# Mutating a minibinder against a Tsi6 domain-containing protein

The target was a Tsi6 domain-containing protein from Agarivorans, possibly represented here by a single domain. Its site comprised several helices and their neighbouring loops, and the design was a 70-residue helical minibinder.

Target sequence: MNYSKLSASSGLALVEFSKKNISSIEEAIYDSILAQLTFISDEAKQGRNPRTSLPKGKTFTYGVLASRNFASPEELKLKGLLDEVTSHLYPEDYQ

Starting binder sequence: MSKEKYKKRYEKWYSEFAEYRKELLEKLKRQGKLSKLERRLLEELEIFLSQKEEAEKTGDYKSAVWFANN

The predicted pose of the binder on its target:
Amino acid sequence: MNYSKLSASSGLALVEFSKKNISSIEEAIYDSILAQLTFISDEAKQGRNPRTSLPKGKTFTYGVLASRNFASPEELKLKGLLDEVTSHLYPEDYQ
Amino acid sequence: MSKEKYKKRYEKWYSEFAEYRKELLEKLKRQGKLSKLERRLLEELEIFLSQKEEAEKTGDYKSAVWFANN
């Protein structure tokens, strides 16, 4: 896992999602994605794999939330930032 | 966020995620496969949906929605 790229991509997504400037995105969705990106960024900065740092029985859901809720061009730009995070969080899927 | 607000959020997302899981399973049946992304999303959906019984038993819906408001 490339922790530098994971930290950079999650940090960039954090900046953009923190703006909360797309009114069609519900506050609950913003808050959940921000919490997940914060967790991923913090673990990556410490050289820890965020996937193994999750509590037992928990998983990430930002991909499901984006897949179900992001459709407009501006929403899909945010989804693109999340897809970049995913590419570094699950590098085996991009081989 | 109050306990009642977490419960309502879990129930809403449970309904939406259950429908998406059904859609992905129907796609798998129809097409014989899912993309790697879709397979990972299906795994995430299974884990999220599996939390319902424990949340109802313990009243802990915050843990079930985990990333809503840490």

All structures and binding effects described here were computed, not measured. Each mutant was built on and compared with the reference, the best design up to that point, initially the starting binder. Mutations were always in the binder, and target residues are labelled as such.

## 1. Glu44 to Lys, Gln51 to Asn, Ala68 to Val

In helix 2, Glu44 lay against target Thr59 and Phe60, and Gln51 hydrogen-bonded to target Lys58. Ala68, in the terminal loop, grazed target Ser32. The result was a predicted loss. Lys44 hydrogen-bonded to target Thr59, Phe60 and Tyr90, but the shorter Asn51 lost its bond and Val68 found no steady partner, which may have outweighed that.

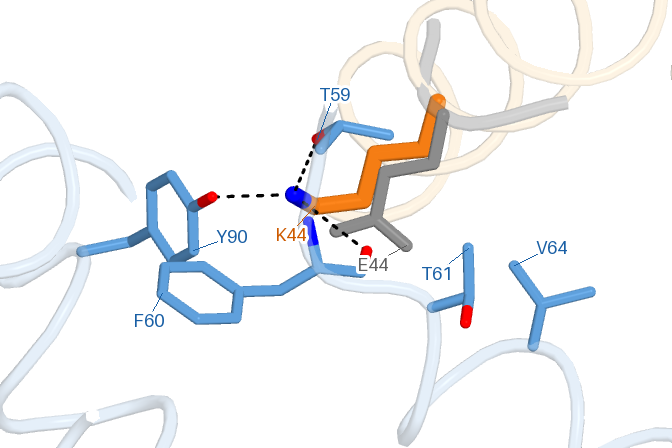
Glu44 to Lys near target Thr59, Phe60 and Tyr90, with the old side chain gray, the new one orange and target residues blue. In every panel, a dashed line is a polar contact in that particular model; the text goes by what most predictions agree on, which may be fewer bonds.

## 2. Arg9 to Met, Phe48 to Leu

Arg9, in helix 1, rested on target Ala28, while Phe48, in helix 2, brushed target Thr61. The modelled interaction got much weaker. Leu48 packed against target Thr59 and Thr61, but Met9 disengaged and binder Ile47 and Gln51 stopped packing on target Lys58. Loosening at both places may have contributed.

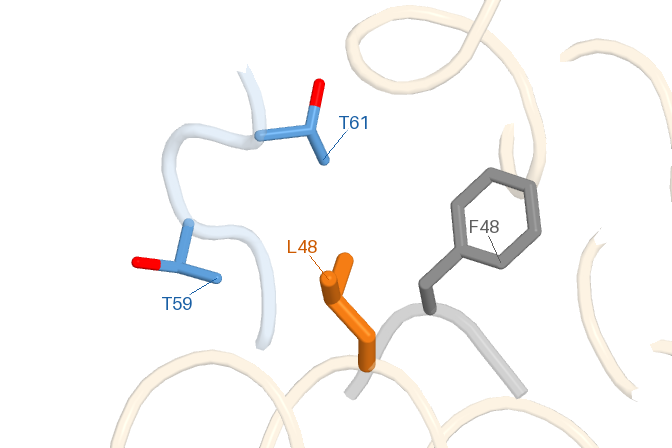
Phe48 to Leu beside target Thr59 and Thr61.

## 3. Lys36 to Glu, Glu44 to Gln, Gln51 to Leu

Along helix 2, Lys36 touched target Asp93, Glu44 met target Thr59 and Phe60, and Gln51 bonded to target Lys58. This mutant was expected to be a far weaker binder and had no reliable pose. Glu36 might have repelled target Asp93, and a leucine side chain cannot hydrogen-bond.

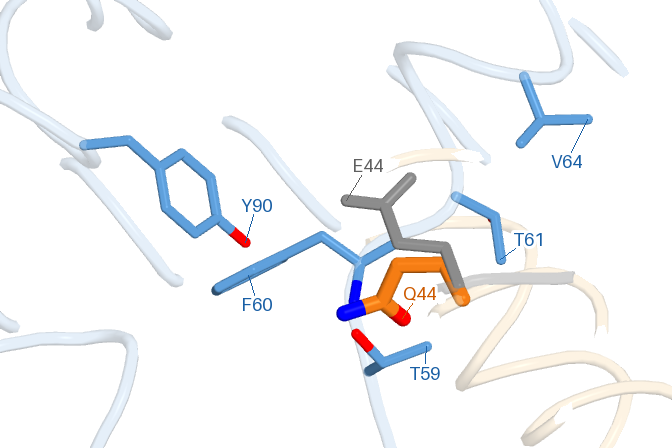
Glu44 to Gln, laid onto the reference pose near target Thr59, Phe60 and Tyr90.

## 4. Lys36 to Ala, Leu45 to Phe

Lys36 lay beside target Asp93, and Leu45, also in helix 2, covered target Val64. A large predicted loss followed, with the binding mode left uncertain. A rigid ring may have been too bulky at position 45, although neither mutation was tested alone.

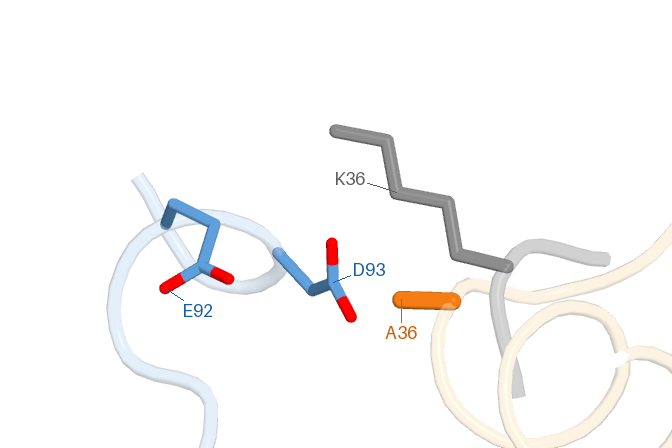
Lys36 to Ala near target Glu92 and Asp93.

## 5. Leu45 to Phe, Phe67 to Tyr

Leu45 contacted target Val64, while Phe67, in the terminal loop, nestled among target Ala35, Gln36, Phe39, Leu54 and Phe60. Predicted binding fell sharply, and no trustworthy complex emerged. Sharing Phe45 with the previous mutant made that residue a suspect, but the added hydroxyl could also have fitted poorly.

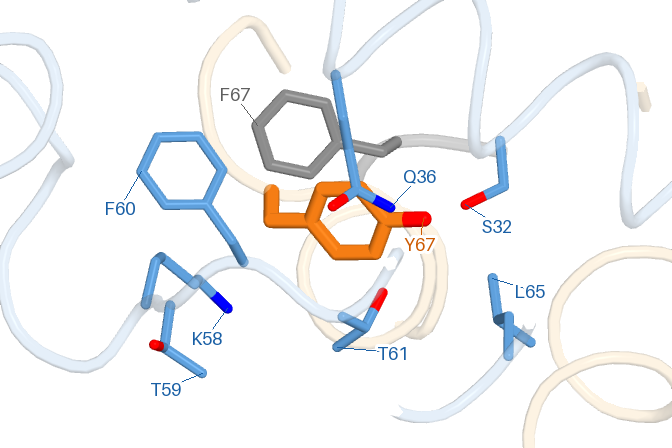
Phe67 to Tyr, laid onto the reference pose near target Gln36, Thr59 and Phe60.

## 6. Phe17 to Tyr, Lys36 to Tyr

Phe17, in helix 1, sat on target Thr61, Val64 and Leu65, and Lys36 on target Asp93. The modelled interaction became far weaker, without a dependable pose. Burying a hydroxyl in a largely nonpolar patch, or removing a positive charge beside an acidic one, could have been responsible.

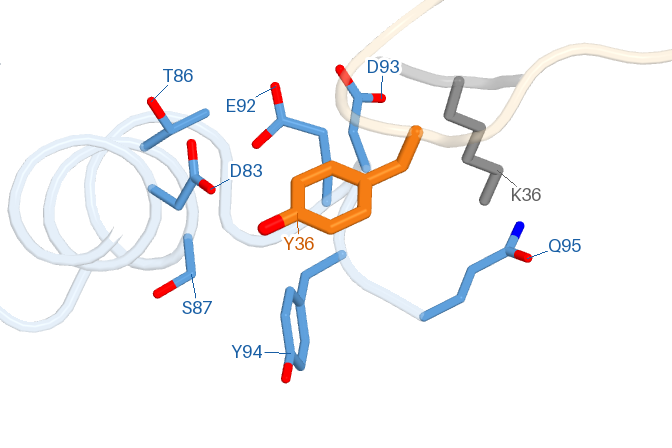
Lys36 to Tyr near target Glu92, Asp93 and Tyr94.

## 7. Leu45 to Glu, Ile47 to Pro

Leu45 packed against target Val64, and Ile47 against target Lys58 and Thr59. The predicted loss was large, and the binder could not be placed with confidence. Proline probably disrupted helix 2, while glutamate would have put a charge against a hydrophobic surface.

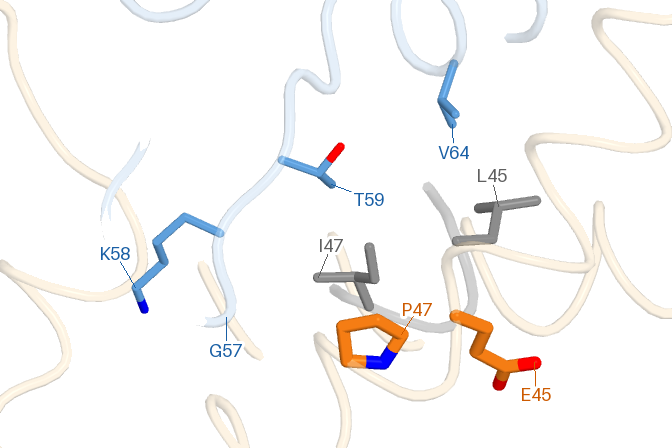
Leu45 to Glu and Ile47 to Pro, laid onto the reference pose near target Lys58, Thr59 and Val64.

## 8. Trp13 to Phe, Glu44 to Ala

Trp13, in helix 1, spanned target Ala28, Ser32 and Leu65, and Glu44 met target Thr59 and Phe60. Predicted binding was essentially unchanged, so the reference stayed. Phe13 kept those partners and added target Ile29, whereas Ala44 made only glancing contact. A smaller aromatic ring apparently sufficed, though new polar contacts from binder Arg9 and Glu16 may have masked a cost.

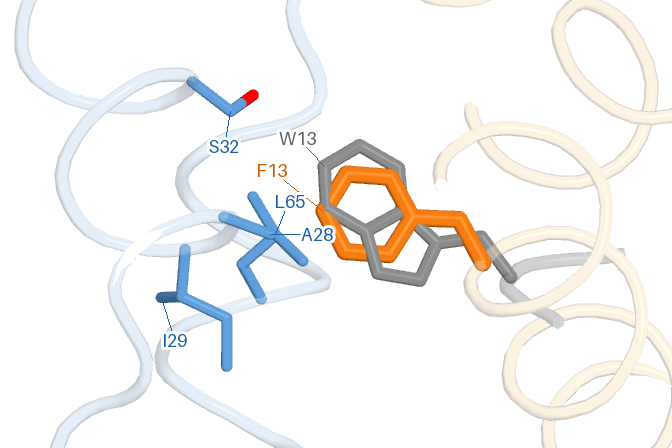
Trp13 to Phe among target Ala28, Ile29, Ser32 and Leu65.

## 9. Phe17 to Ala, Asn70 to Asp

Phe17 covered target Thr61, Val64 and Leu65, whereas the terminal Asn70 had no lasting contact. The mutant was expected to be a weaker binder. Neither new residue engaged the target, and binder Trp13 lost target Ser32. Alanine was probably too small to fill the hydrophobic patch.

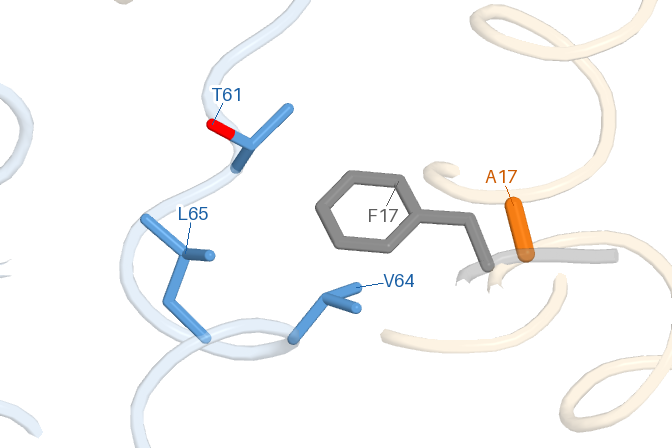
Phe17 to Ala facing target Thr61, Val64 and Leu65.

## 10. Lys5 to Glu, Glu44 to Asp, Trp66 to His

Lys5 had no steady partner, Glu44 touched target Thr59 and Phe60, and Trp66, in helix 3, lay across target Phe39, Leu54, Pro55 and Lys58. The modelled interaction stayed about the same, and the reference was kept. Glu5 remained free, Asp44 hydrogen-bonded to target Thr59, and His66 only skimmed target Ala35 and Gln36. The tryptophan's broad contact was therefore either dispensable or compensated for.

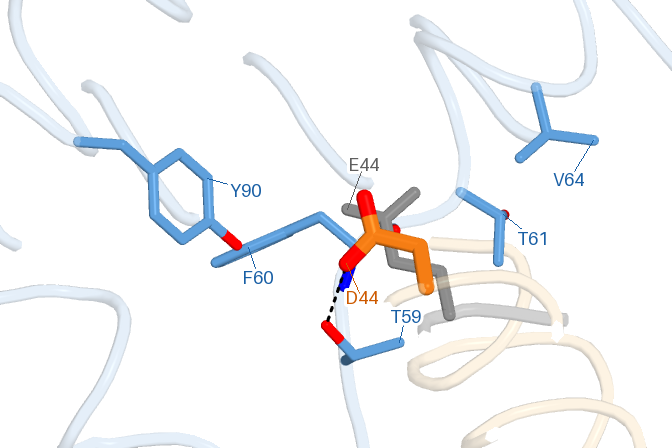
Glu44 to Asp near target Thr59 and Phe60.

## 11. Lys12 to Ala, Phe17 to Leu, Leu45 to Arg

Lys12 formed a salt bridge with target Glu26, while Phe17 and Leu45 converged on target Val64. The outcome was a large predicted loss with no credible pose. Removing the bridge and bringing a charge onto the valine were both plausible causes.

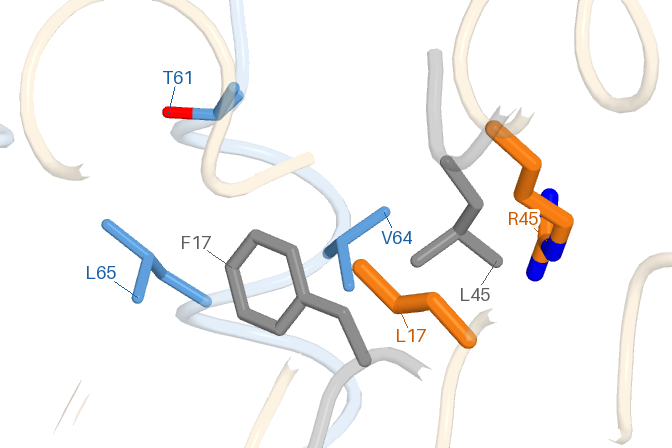
Phe17 to Leu and Leu45 to Arg around target Thr61, Val64 and Leu65.

## 12. Lys36 to Ala, Trp66 to Tyr

Lys36 leaned on target Asp93, and Trp66 on target Phe39, Leu54, Pro55 and Lys58. This pair gave a predicted gain and became the reference. Ala36 kept only faint contact, while Tyr66 lay on a different surface, target Ala28 and Asp31. The backbone of binder Val65 gained a hydrogen bond to target Ser32, suggesting that helix 3 had settled into a better position. Alanine's acceptance here also pointed to Phe45 as the problem in mutant 4.

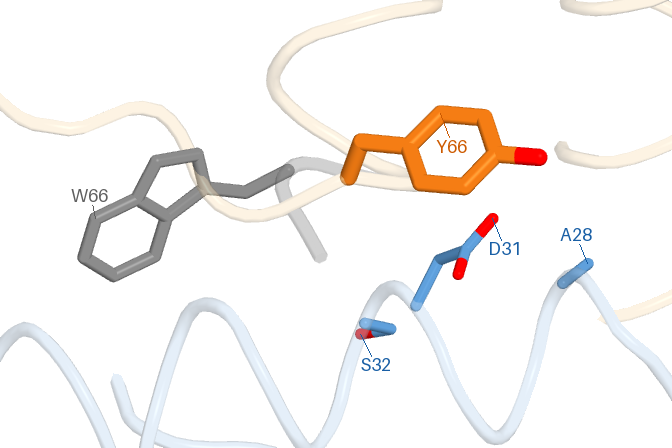
Trp66 to Tyr near target Ala28, Asp31 and Ser32, with the old binder laid onto the new pose.

## 13. Phe17 to Leu, Arg40 to Leu, Leu41 to Val

Phe17 covered target Thr61, Val64 and Leu65. In helix 2, Arg40 packed on target Tyr90 and formed a salt bridge with target Asp93, and Leu41 touched target Gly63 and Val64. The mutant was expected to be a much weaker binder, and its placement was uncertain. With Lys36 already gone, losing Arg40 may have left the acidic patch without a partner.

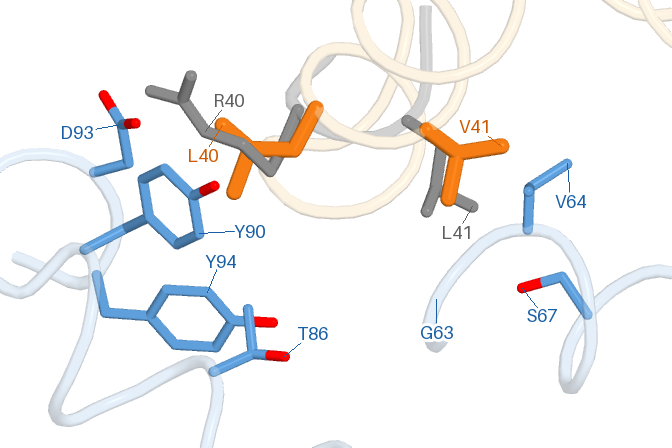
Arg40 to Leu and Leu41 to Val near target Val64, Tyr90 and Asp93.

## 14. Trp13 to Val, Tyr20 to Asp, Phe48 to Asn

Trp13 contacted target Ala28, Ile29, Ser32 and Leu65, Tyr20 met target Ser67 and Arg68, and Phe48 rested on target Thr61. The modelled interaction weakened greatly, leaving no convincing pose. Replacing these aromatic rings together probably removed too much packing surface.

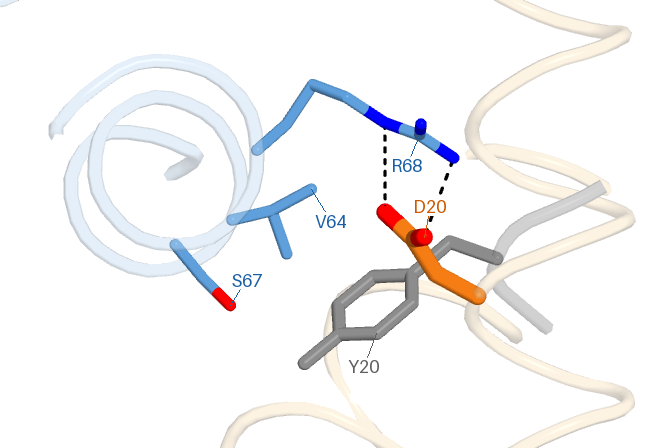
Tyr20 to Asp near target Val64, Ser67 and Arg68.

## 15. Glu44 to Asp, Phe67 to Ala

Glu44 now only grazed the target, while Phe67 packed among target Gln36, Phe39, Leu54 and Phe60. A large predicted loss resulted. Asp44 again bonded to target Thr59, but Ala67 made little contact, and binder Ala68 instead met target Gln36 and Phe60. Since Asp44 had been tolerated in mutant 10, the missing ring was the likelier cause.

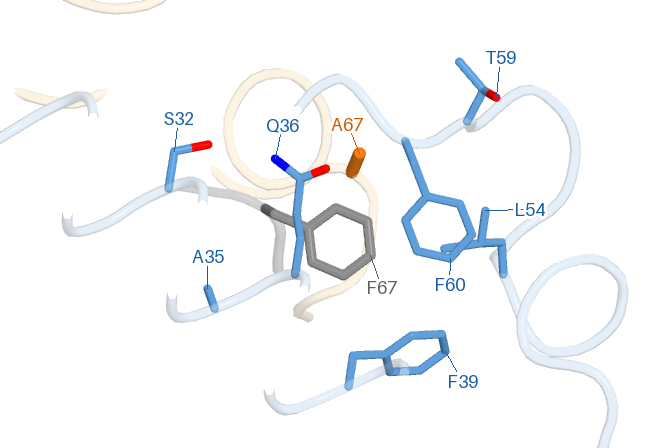
Phe67 to Ala among target Gln36, Phe39, Leu54 and Phe60.

## 16. Phe17 to Leu, Leu41 to Thr, Phe67 to Gln

Phe17 and Leu41 both bore on target Val64, and Phe67 occupied the pocket by target Phe39 and Phe60. The modelled interaction got stronger, and this mutant became the reference. Leu17 packed on target Val64 and Arg68, while Thr41 scarcely touched the valine. Gln67 hydrogen-bonded to the backbone of target Thr59, binder Ala68 reached target Phe39, and binder Leu37 met target Asp93 and Tyr94. A polar anchor may thus have substituted for the ring, though no mutation was isolated. Leu17 alone was unlikely to explain the losses in mutants 11 and 13.

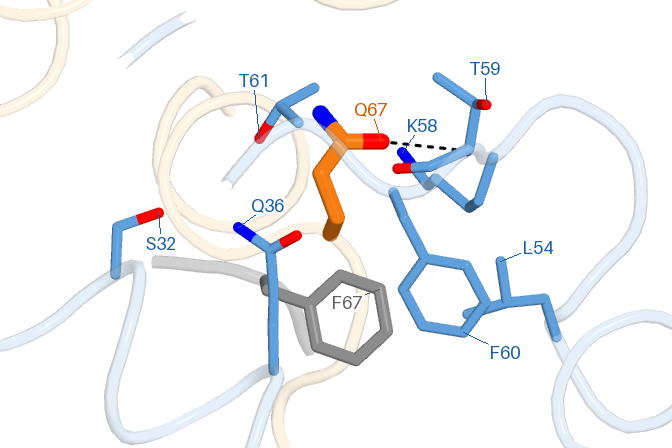
Phe67 to Gln near target Gln36, Thr59 and Thr61.

## 17. Tyr20 to Lys, Glu44 to Arg, Ile47 to Val

Tyr20 lay along target Val64, Ser67 and Arg68, Glu44 made light contact around target Thr59, and Ile47 packed on target Lys58 and Thr59. The mutant was expected to be a far weaker binder and lacked a reliable pose. Added positive charge near target Arg68 and Arg51 might have been repulsive, compounding the lost packing.

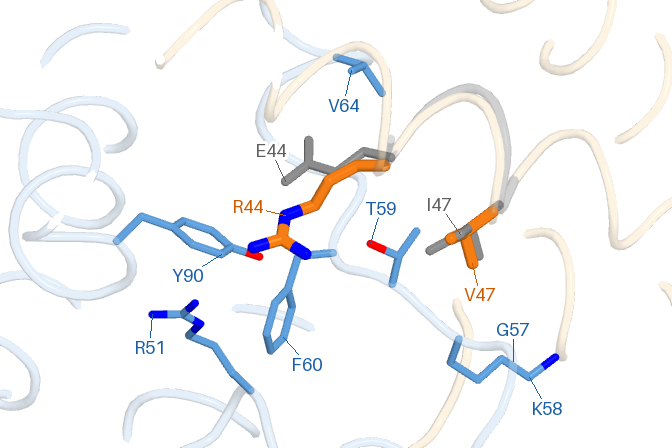
Glu44 to Arg and Ile47 to Val, laid onto the reference pose near target Arg51, Lys58 and Thr59.

## 18. Glu16 to Gln, Ala68 to Val

Glu16, in helix 1, brushed target Arg68 and Asn69, while Ala68 touched target Gln36 and Phe39. The pair produced a predicted gain and was carried forward. Gln16 hydrogen-bonded to target Asn69, and Val68 extended its packing to target Ala35, so either could have helped. Valine had found no partner in mutant 1, perhaps because Phe67 then occupied this surface.

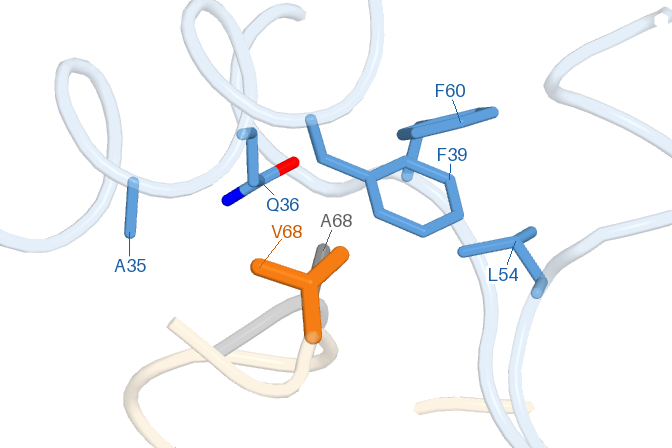
Ala68 to Val against target Ala35, Gln36 and Phe39.

## 19. Tyr20 to Phe, Gln67 to Ala

Tyr20 packed on target Val64, Ser67 and Arg68, and Gln67 bonded to the backbone of target Thr59. The modelled interaction got much weaker. Phe20 retained the same partners, whereas Ala67 lost the bond and touched only target Gln36. This implicated position 67, as in mutant 15, although a role for the tyrosine hydroxyl was not excluded.

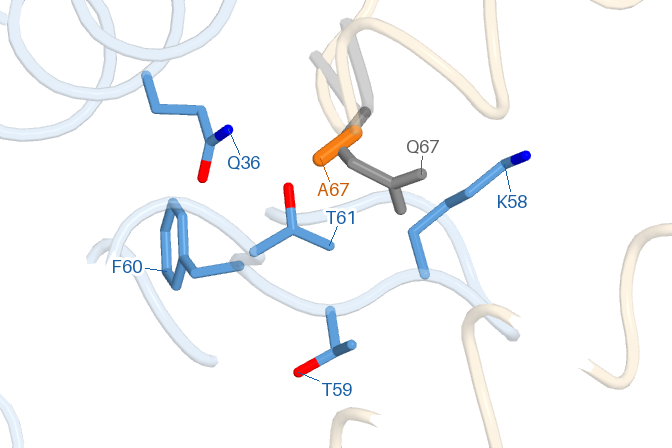
Gln67 to Ala near target Gln36, Thr59 and Thr61.

## What the predictions favored

The best design was mutant 18, which had a confidently modelled interface and was expected to be a far stronger binder than the start. It carried Gln16, Leu17, Ala36, Thr41, Tyr66, Gln67 and Val68.

Final binder sequence: MSKEKYKKRYEKWYSQLAEYRKELLEKLKRQGKLSALERRTLEELEIFLSQKEEAEKTGDYKSAVYQVNN

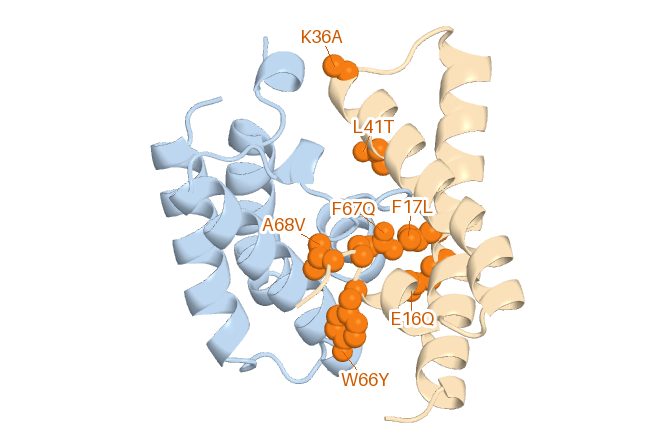
The final complex, with the target pale blue, the binder pale orange and side chains differing from the start as orange spheres.

Because mutations came in groups, preferences at single positions remained inferences. The predictions favored a hydrophobic centre, with an aromatic residue at binder position 13 against target Ala28 and Leu65, and Leu17, Tyr20 and Leu45 around target Val64. At the rim, binder Arg9 and Lys12 paired with target Glu26, Glu23 with target Arg68, and Arg40 with target Glu92 and Asp93, while Gln16 bonded to target Asn69. At the binder's tail, the preferred arrangement placed Tyr66 along target Asp31 to Ala35, Gln67 on the backbone of target Thr59, and Val68 against target Phe39.

The predictions argued against alanine at binder positions 17 and 67, a ring or charge at 45, a charge at 20, proline within helix 2, and removing the salt bridges of Lys12 or Arg40.